# Designing a minibinder for a phosphoadenosine phosphosulfate reductase family protein

The target is a phosphoadenosine phosphosulfate reductase family protein from an unclassified member of the Caudoviricetes.

Target sequence: MSEHLKELERVAIERLVEYGDPKGVYVATSGGKDSVVVHHLARKVFGDQVHLIHTPKVTGFNKVHPATVAFLYEQSAKYGLNIVPFERMQEYLDTNKLWIQIDGTRRSEFDRTDRSADVVVNGKLISRADMPVHTVGGLFGNESIFPIVDWSDDDVWAYIGQQGIEVTEEYRILATR

The starting binder has 67 residues: MDIADQVEDPGVRKFVREFQRNLENSESLEEAIDAFFESMRNATKEQRGAAKEAAVQVIDDYAERNR

Predicted starting complex, target first:
């Protein structure tokens, strides 16, 4: 593993150790490449039993490619994936005593001028292009950790290759090109 | 100065020293981190927070020594 990737991994692990708590962390996954990377990192820090949640979008617009559906079923069999509708999310987190979201958001994915991607943190809208490593006062009163917030697209793919991280069939085709 | 010696709470200091020891004795960083969180399973939230802050410094120091 290159020195750059070793440093990226170490820093991500430190972020999870500093802001995480095995009693309250959960991984939010879309099944996309960034989500699988942060789930991989979270399992390194908190173990394979770390709570894994997939939340369909509020409007039901979450169009899931068939290969992604198959991948999510495999993840469910292996790690116990929980599918939680957005409108049930507050109740779910309260019931399971979860309060620290681990999320694969990266700044480089977002255009600062596109405010439709802004998120509410502690009562303020923040551009995802400016997302910090750790936030409090999220939409559900939760904390959030963004361990790979400063990774480039190339960093994510290099790490996936180096670690042998499983991704959807769709992403495997992209990675070989 | 040793990172654990800078910790004021004796209970927290014990967790940090155990983590340092496990890093030297474990086959991997992951095993040491797992043991660290397990050792604190009954600690207060405040103790865990202080221990985690110190643990980040321990990981930095460990990485630097093993360049």
């Amino acid at each position: 593993m290159s020195e750059h990737l070793k440093e990226l991994e170490r820093v991500a692990i430190e972020r999870l150790v500093e802001y995480g708590d095995p009693k309250g962390v959960y991984v939010a996954t879309s099944g996309g490449k960034d989500s699988v990377v942060v789930h991989h990192l979270a399992r390194k820090v908190f173990g394979d039993q770390v709570h894994l949640i997939h939340t369909p979008k509020v409007t039901g617009f979450n169009k899931v490619h068939p290969a992604t559906v198959a991948f999510l079923y495999e993840q469910s069999a292996k790690y116990g994936l929980n599918i939680v509708p957005f409108e049930r999310m507050q109740e779910y987190l309260d019931t399971n005593k979860l309060w620290i979201q681990i999320d694969g958001t990266r700044r480089s994915e977002f255009d600062r001028t596109d405010r439709s991607a802004d998120v509410v943190v502690n009562g303020k809208l923040i551009s995802r292009a400016d997302m910090p490593v750790h936030t409090v006062g999220g939409l559900f009163g939760n904390e959030s950790i963004f361990p790979i917030v400063d990774w480039s697209d190339d960093d994510v793919w290099a790490y996936i290759g180096q670690q042998g991280i499983e991704v959807t069939e769709e992403y495997r085709i992209l990675a070989t090109r | 100065m040793d990172i654990a010696d800078q910790v004021e709470d004796p209970g927290v200091r014990k967790f940090v020293r155990e983590f340092q020891r496990n890093l030297e004795n474990s086959e991997s960083l992951e095993e040491a981190i797992d043991a660290f969180f397990e050792s604190m399973r009954n600690a207060t939230k405040e103790q865990r927070g202080a221990a985690k802050e110190a643990a980040v410094q321990v990981i930095d120091d460990y990485a630097e020594r093993n360049r």

The site on the target combines helical residues (R10, I13, E14, V17, E18, Y19, K44, V45 and F46) with loop residues (G20, D21, P22, K23 and W99). The binder faces it mainly with its second and third helices. All structures and binding effects described here are inferred by computation rather than observed in experiments.

Each variant is made from the current lead, initially the starting binder, and compared with it. Substitutions are always in the binder.

## Helix 3 and the binder's tail

After A63L and R67Y, how well is the binder expected to bind?

Prediction: Probably less well than before. Binder A63, in helix 3, only grazes target R10, and R67, in the tail, only grazes target E3. With larger side chains at both positions, the variant cannot be placed reliably on the target. Such faint original contacts do not explain the loss.

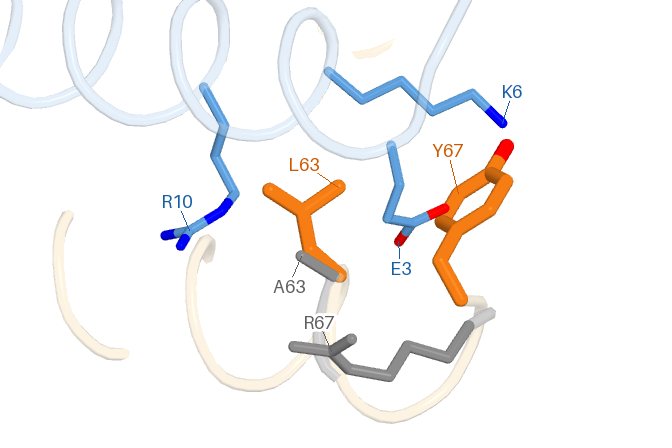
A63L and R67Y are overlaid on the earlier pose near target E3, K6 and R10, with old side chains gray, new ones orange and target residues blue. Each close-up shows one of several predicted models, with close polar atoms joined by dashes; the text goes by what most predictions agree on, which may be fewer bonds.

Which direction does the predicted affinity move with K52S and A63D?

Prediction: Downward. Binder K52, in helix 3, lies against target V17 and E18 and hydrogen-bonds to the backbone of target G20. The variant has no dependable bound arrangement. Serine is probably too short to do the lysine's work, although the aspartate at binder position 63 may also contribute.

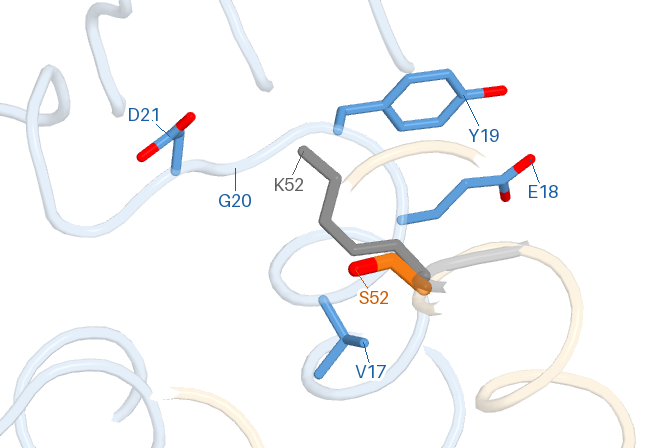
K52S is superimposed on the earlier pose beside target V17, E18 and G20.

Would K52R be considered an affinity-maturing substitution?

Prediction: No, it erodes the computed affinity. Arginine keeps the positive charge, yet the binding mode becomes uncertain. This suggests that charge alone is insufficient: the broad guanidinium group may fit less well at the backbone of target G20 than lysine's compact amino group.

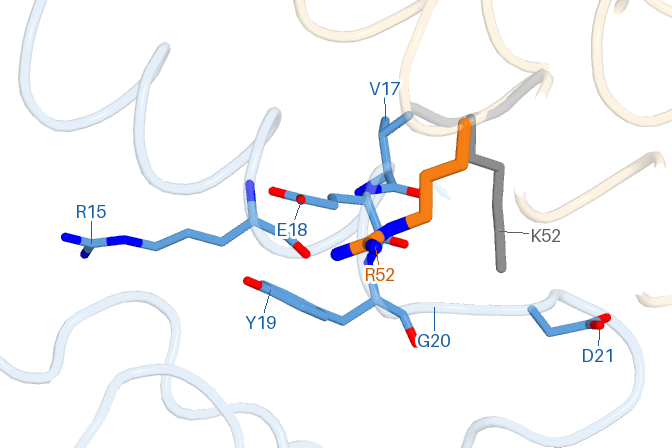
K52R is overlaid on the earlier pose with target V17, E18, G20 and D21.

How well should the binder bind after R48Y and I59Y?

Prediction: Probably less well. In helix 3, binder R48 forms a salt bridge with target D21 while sitting near the like-charged target K23, and binder I59 rests on target E14. The variant finds no convincing placement. Tyrosine cannot replace the salt bridge and may be too bulky at position 59, but the two effects cannot be separated.

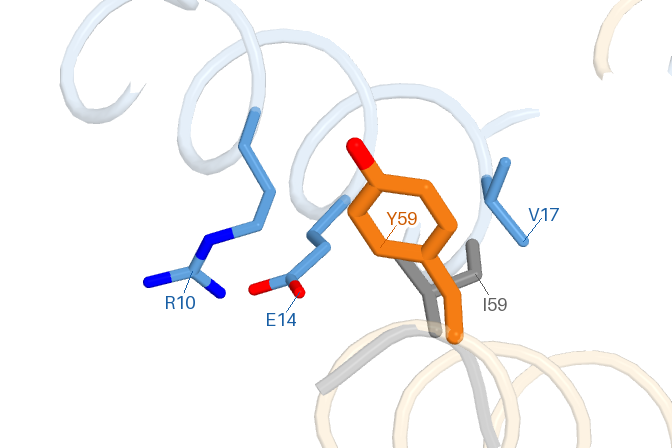
I59Y is set on the earlier pose beside target R10, E14 and V17.

Which way does I59M alone move the modelled affinity?

Prediction: Downward. Flexible methionine replaces the branched isoleucine lying against target E14, and the binder's position becomes unreliable. Both side chains are hydrophobic, so isoleucine's compact shape may be what suits this spot.

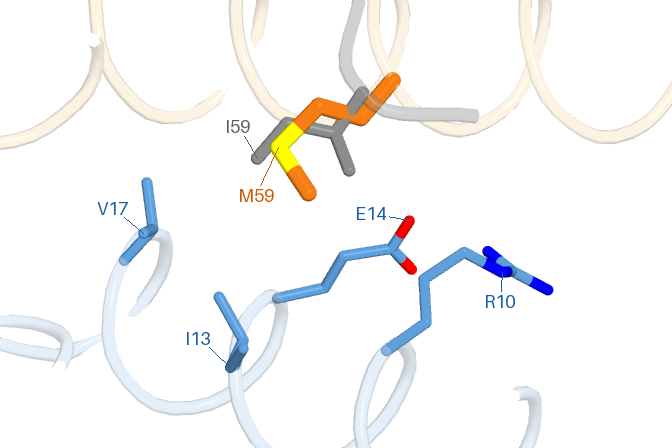
I59M is overlaid on the earlier pose with target R10, I13, E14 and V17.

Would K52W count as affinity maturation?

Prediction: No, the expected affinity falls. Tryptophan puts a rigid, neutral ring where the binder's slender lysine reaches past target V17 and E18 to G20. No clear bound arrangement emerges, plausibly because the ring cannot follow that path.

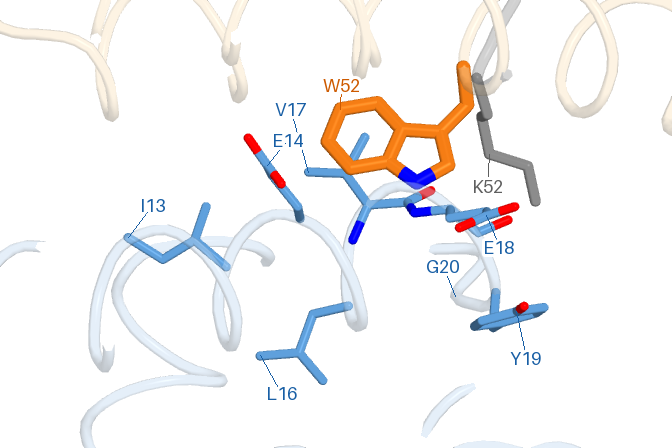
K52W is superimposed on the earlier pose near target E14, V17, E18 and G20.

## Helix 2, the connecting loop and helix 3

After E30V, how well is the binder expected to bind?

Prediction: Probably better than before. Binder E30, in helix 2, leans on target K44 and forms a salt bridge with it. Valine keeps the packing but gives up the charge pair, while binder A63 settles against target R10. These contacts do not clearly explain the gain. The variant becomes the current lead.

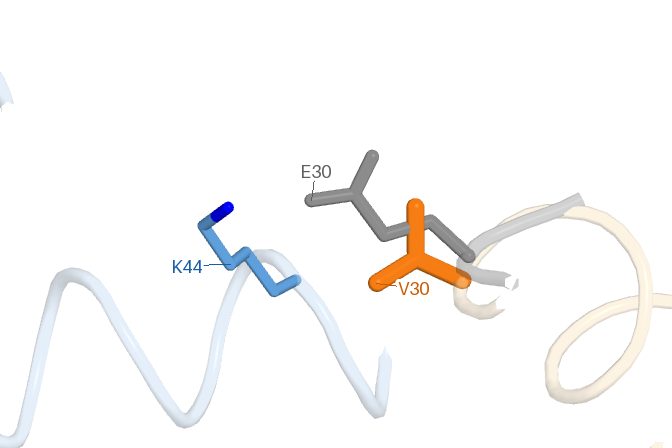
E30V is shown beside target K44.

In which direction do R41D and E53K take the predicted affinity?

Prediction: Upward. Binder loop residue R41 makes a backbone hydrogen bond to target K23, whereas D41 forms a salt bridge with that lysine. In helix 3, E53 has no lasting target contact, while K53 brushes target E18. Binder R48 also no longer sits close to target K23.

Both reversals put an opposite charge near a target side chain, which probably helps, though neither is tested alone. Both join V30 in the current lead.

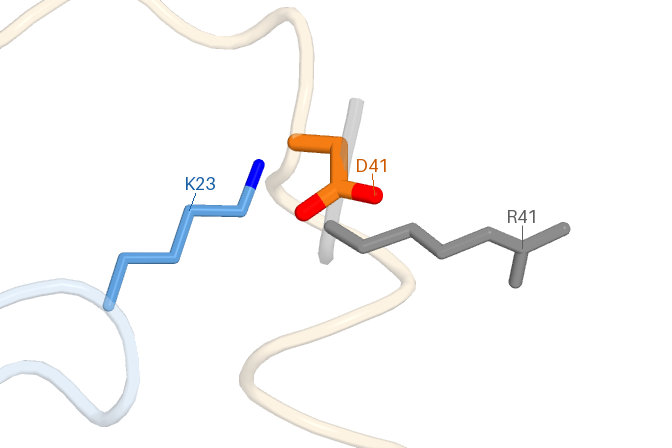
R41D is shown next to target K23.

Would V30I with F37E be considered affinity-maturing?

Prediction: No, the pair severely erodes the computed affinity. In helix 2, binder V30 touches target K44, and binder F37 nestles against target G20, P22 and F46. The variant has no trustworthy placement. Putting a carboxylate into that largely nonpolar patch is a likely cause, although the larger side chain at position 30 cannot be excluded.

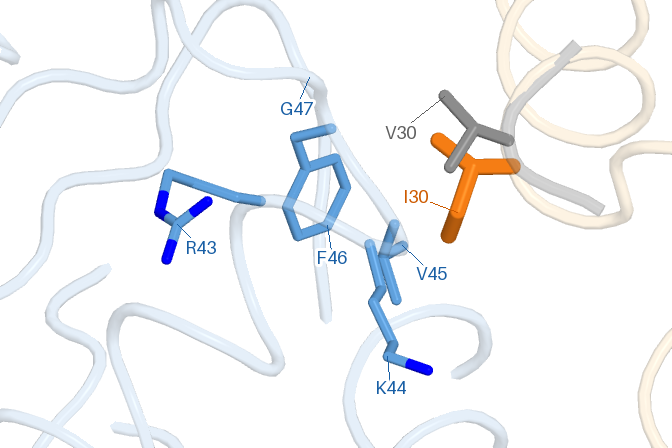
V30I is overlaid on the earlier pose near target K44, V45 and F46.

How well should the current lead bind after K52R?

Prediction: Probably far less well. Here binder K52 lies along target E18 and still hydrogen-bonds to the backbone of target G20. Arginine again leaves the binding mode unresolved, strengthening the inference that lysine's shape matters.

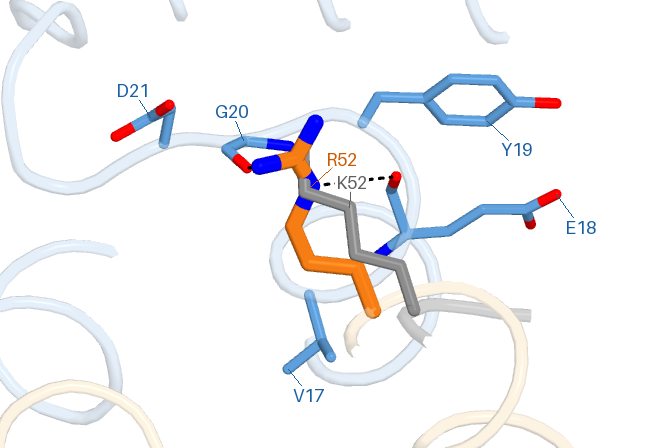
K52R is shown with target V17, E18, G20 and D21.

Where does the modelled affinity go with K53D?

Prediction: Downward. Binder K53 lightly touches target E18, while aspartate brings a negative charge close to that glutamate. Binder D41 gains a backbone hydrogen bond to target K23, but the repulsion appears to outweigh it. The current lead keeps K53.

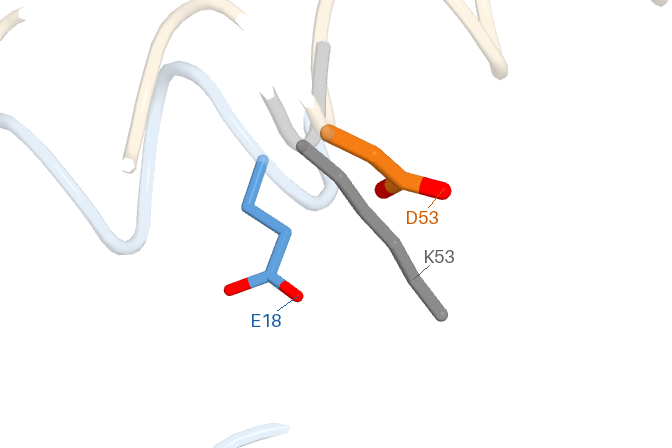
K53D is shown beside target E18.

Do F37L and K53L amount to affinity maturation?

Prediction: No, the expected affinity drops sharply. The binder loses both the aromatic ring against target G20, P22 and F46 and the positive charge near target E18, and it cannot be positioned with confidence. Leucine may fill the patch at position 37 too poorly despite being hydrophobic, but either substitution could be responsible.

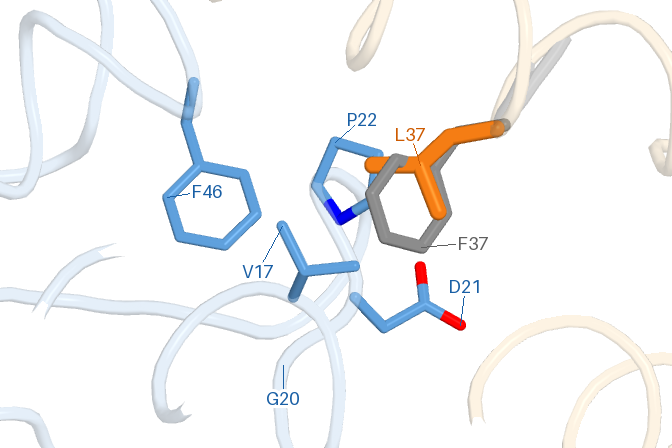
F37L is set on the earlier pose among target V17, G20, P22 and F46.

After V30E, how well is the binder expected to bind?

Prediction: Probably better than before. Restoring the binder's original glutamate keeps the packing against target K44 and recovers the salt bridge. That is chemically reasonable, yet the opposite substitution is favored in the starting binder. D41 and K53 are now present, so context may matter, but the contacts do not explain the reversal. The current lead now carries E30, D41 and K53.

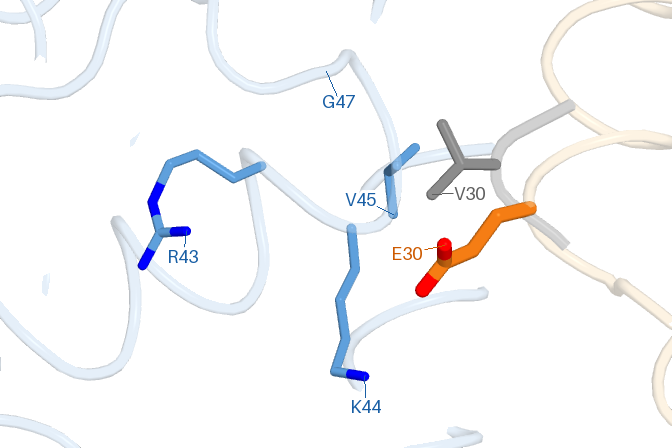
V30E is shown with target R43, K44, V45 and G47.

Which direction does the predicted affinity move with F37W and K45F?

Prediction: Steeply upward. In the current lead, binder F37 contacts target V17, P22 and F46. Tryptophan keeps those partners, adds packing against target V45 and hydrogen-bonds to its backbone. The indole offers a wider surface and an NH donor that phenylalanine lacks. Nearby, binder I33 shifts from target V17 to V45.

In helix 3, binder K45 has no persistent target contact, and F45 only skims target W99. The contacts therefore suggest that W37 contributes more, though no variant isolates it. Both substitutions enter the current lead.

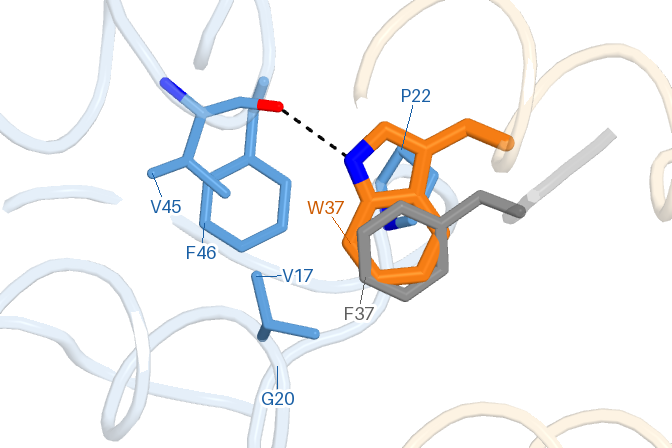
F37W is shown among target V17, G20, P22, V45 and F46.

## The contacts around target G20 and K44

Would K52W be affinity-maturing in this setting?

Prediction: No, it greatly erodes the modelled affinity. Binder K52 still crosses target V17 and E18 to reach the backbone of G20, and replacing it with tryptophan leaves no reliable bound arrangement. The added contacts on helix 2 apparently cannot compensate.

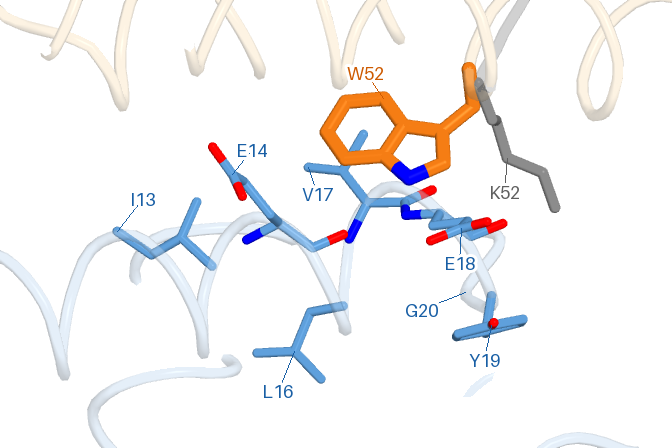
K52W is overlaid on the earlier pose beside target E14, V17, E18 and G20.

How well should the binder bind after E30W?

Prediction: Probably less well. Tryptophan still lies against target K44 and also reaches target I13, but the salt bridge disappears. Binder L29 loses its packing with target I13, and binder W37 loses its packing with target V45. The large ring seems to gain its contact at the expense of others along helix 2, and E30 stays.

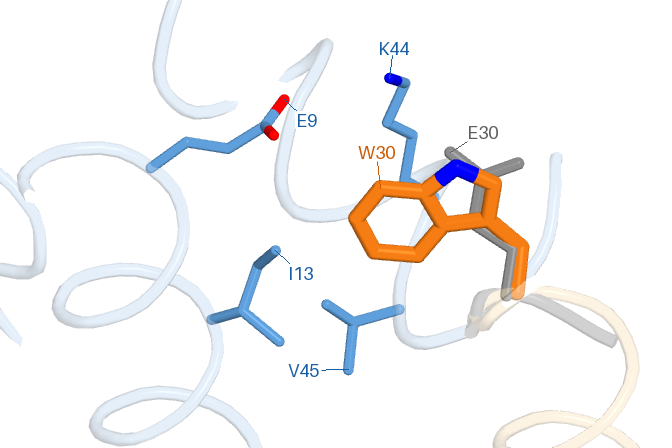
E30W is shown with target E9, I13, K44 and V45.

Which way do R48G and K52L move the computed affinity?

Prediction: Far downward. Binder R48 pairs with target D21 and, despite their like charges, rests against target K23. Glycine has no side chain for either contact and tends to loosen helices. Leucine cannot supply binder K52's hydrogen bond to target G20. The variant's placement is uncertain, and both losses may contribute.

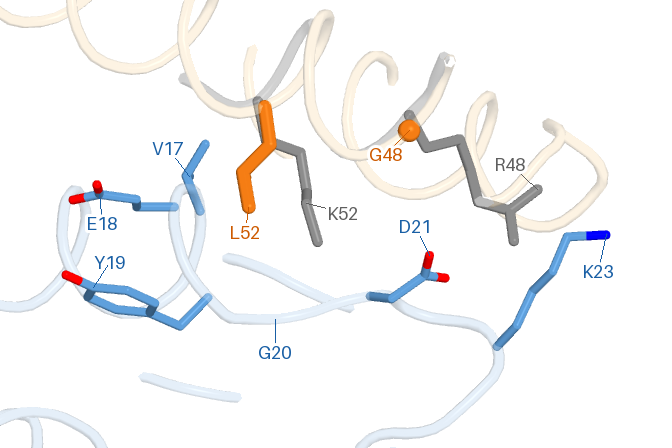
R48G and K52L are superimposed on the earlier pose near target V17, E18, G20, D21 and K23.

Would E30I with K52N be considered affinity-maturing?

Prediction: No, the expected affinity falls a long way. Isoleucine cannot form the salt bridge with target K44, and asparagine, though able to donate hydrogen bonds, probably lacks the length to cross target V17 and E18 to G20. No dependable binding mode emerges, and each substitution's share of the loss is unknown.

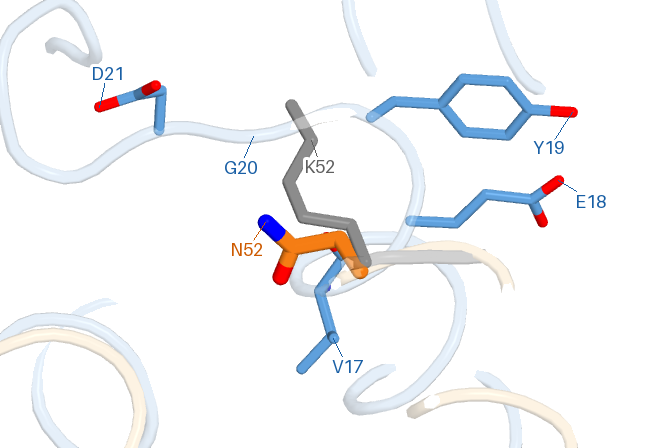
K52N is overlaid on the earlier pose with target V17, E18, G20 and D21.

## The whole interface

The best design overall carries F37W, R41D, K45F and E53K, with position 30 back at its original glutamate. Its interface is modelled with confidence, and it is predicted to bind far better than the starting binder.

Its sequence: MDIADQVEDPGVRKFVREFQRNLENSESLEEAIDAFWESMDNATFEQRGAAKKAAVQVIDDYAERNR

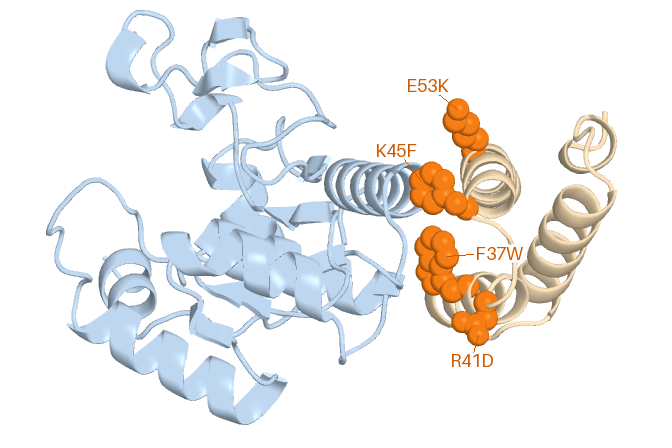
The whole final complex is shown with the target pale blue, the binder pale orange and the side chains that differ from the start as orange spheres.

What does this target want from a binder?

On helix 2, the predictions favor a large aromatic side chain at binder position 37, against target V17, P22, V45 and F46. Tryptophan, introduced together with binder F45, also supplies a hydrogen bond to the target backbone. Binder L29 and I33 extend the nonpolar contact over target I13 and V45.

On helix 3, they favor lysine at position 52, whose slender chain crosses target V17 and E18 to reach the backbone of G20. Every variant that replaces it fares worse, including those with only arginine or tryptophan substituted. Binder V56 and I59 provide compact packing near target E14, with isoleucine preferred to methionine at 59.

Around these contacts, the favored design matches charges: binder D41 with target K23, binder R48 with target D21, binder D60 with target R10 and, more loosely, binder K53 with target E18. Binder E30 pairs with target K44, although its advantage over valine depends on the surrounding sequence.

The predictions argue against replacing binder K52, putting aspartate at 53 or placing tryptophan at 30. Less directly, since the evidence comes from paired substitutions, they also discourage a smaller or acidic side chain at 37 and the removal of binder R48.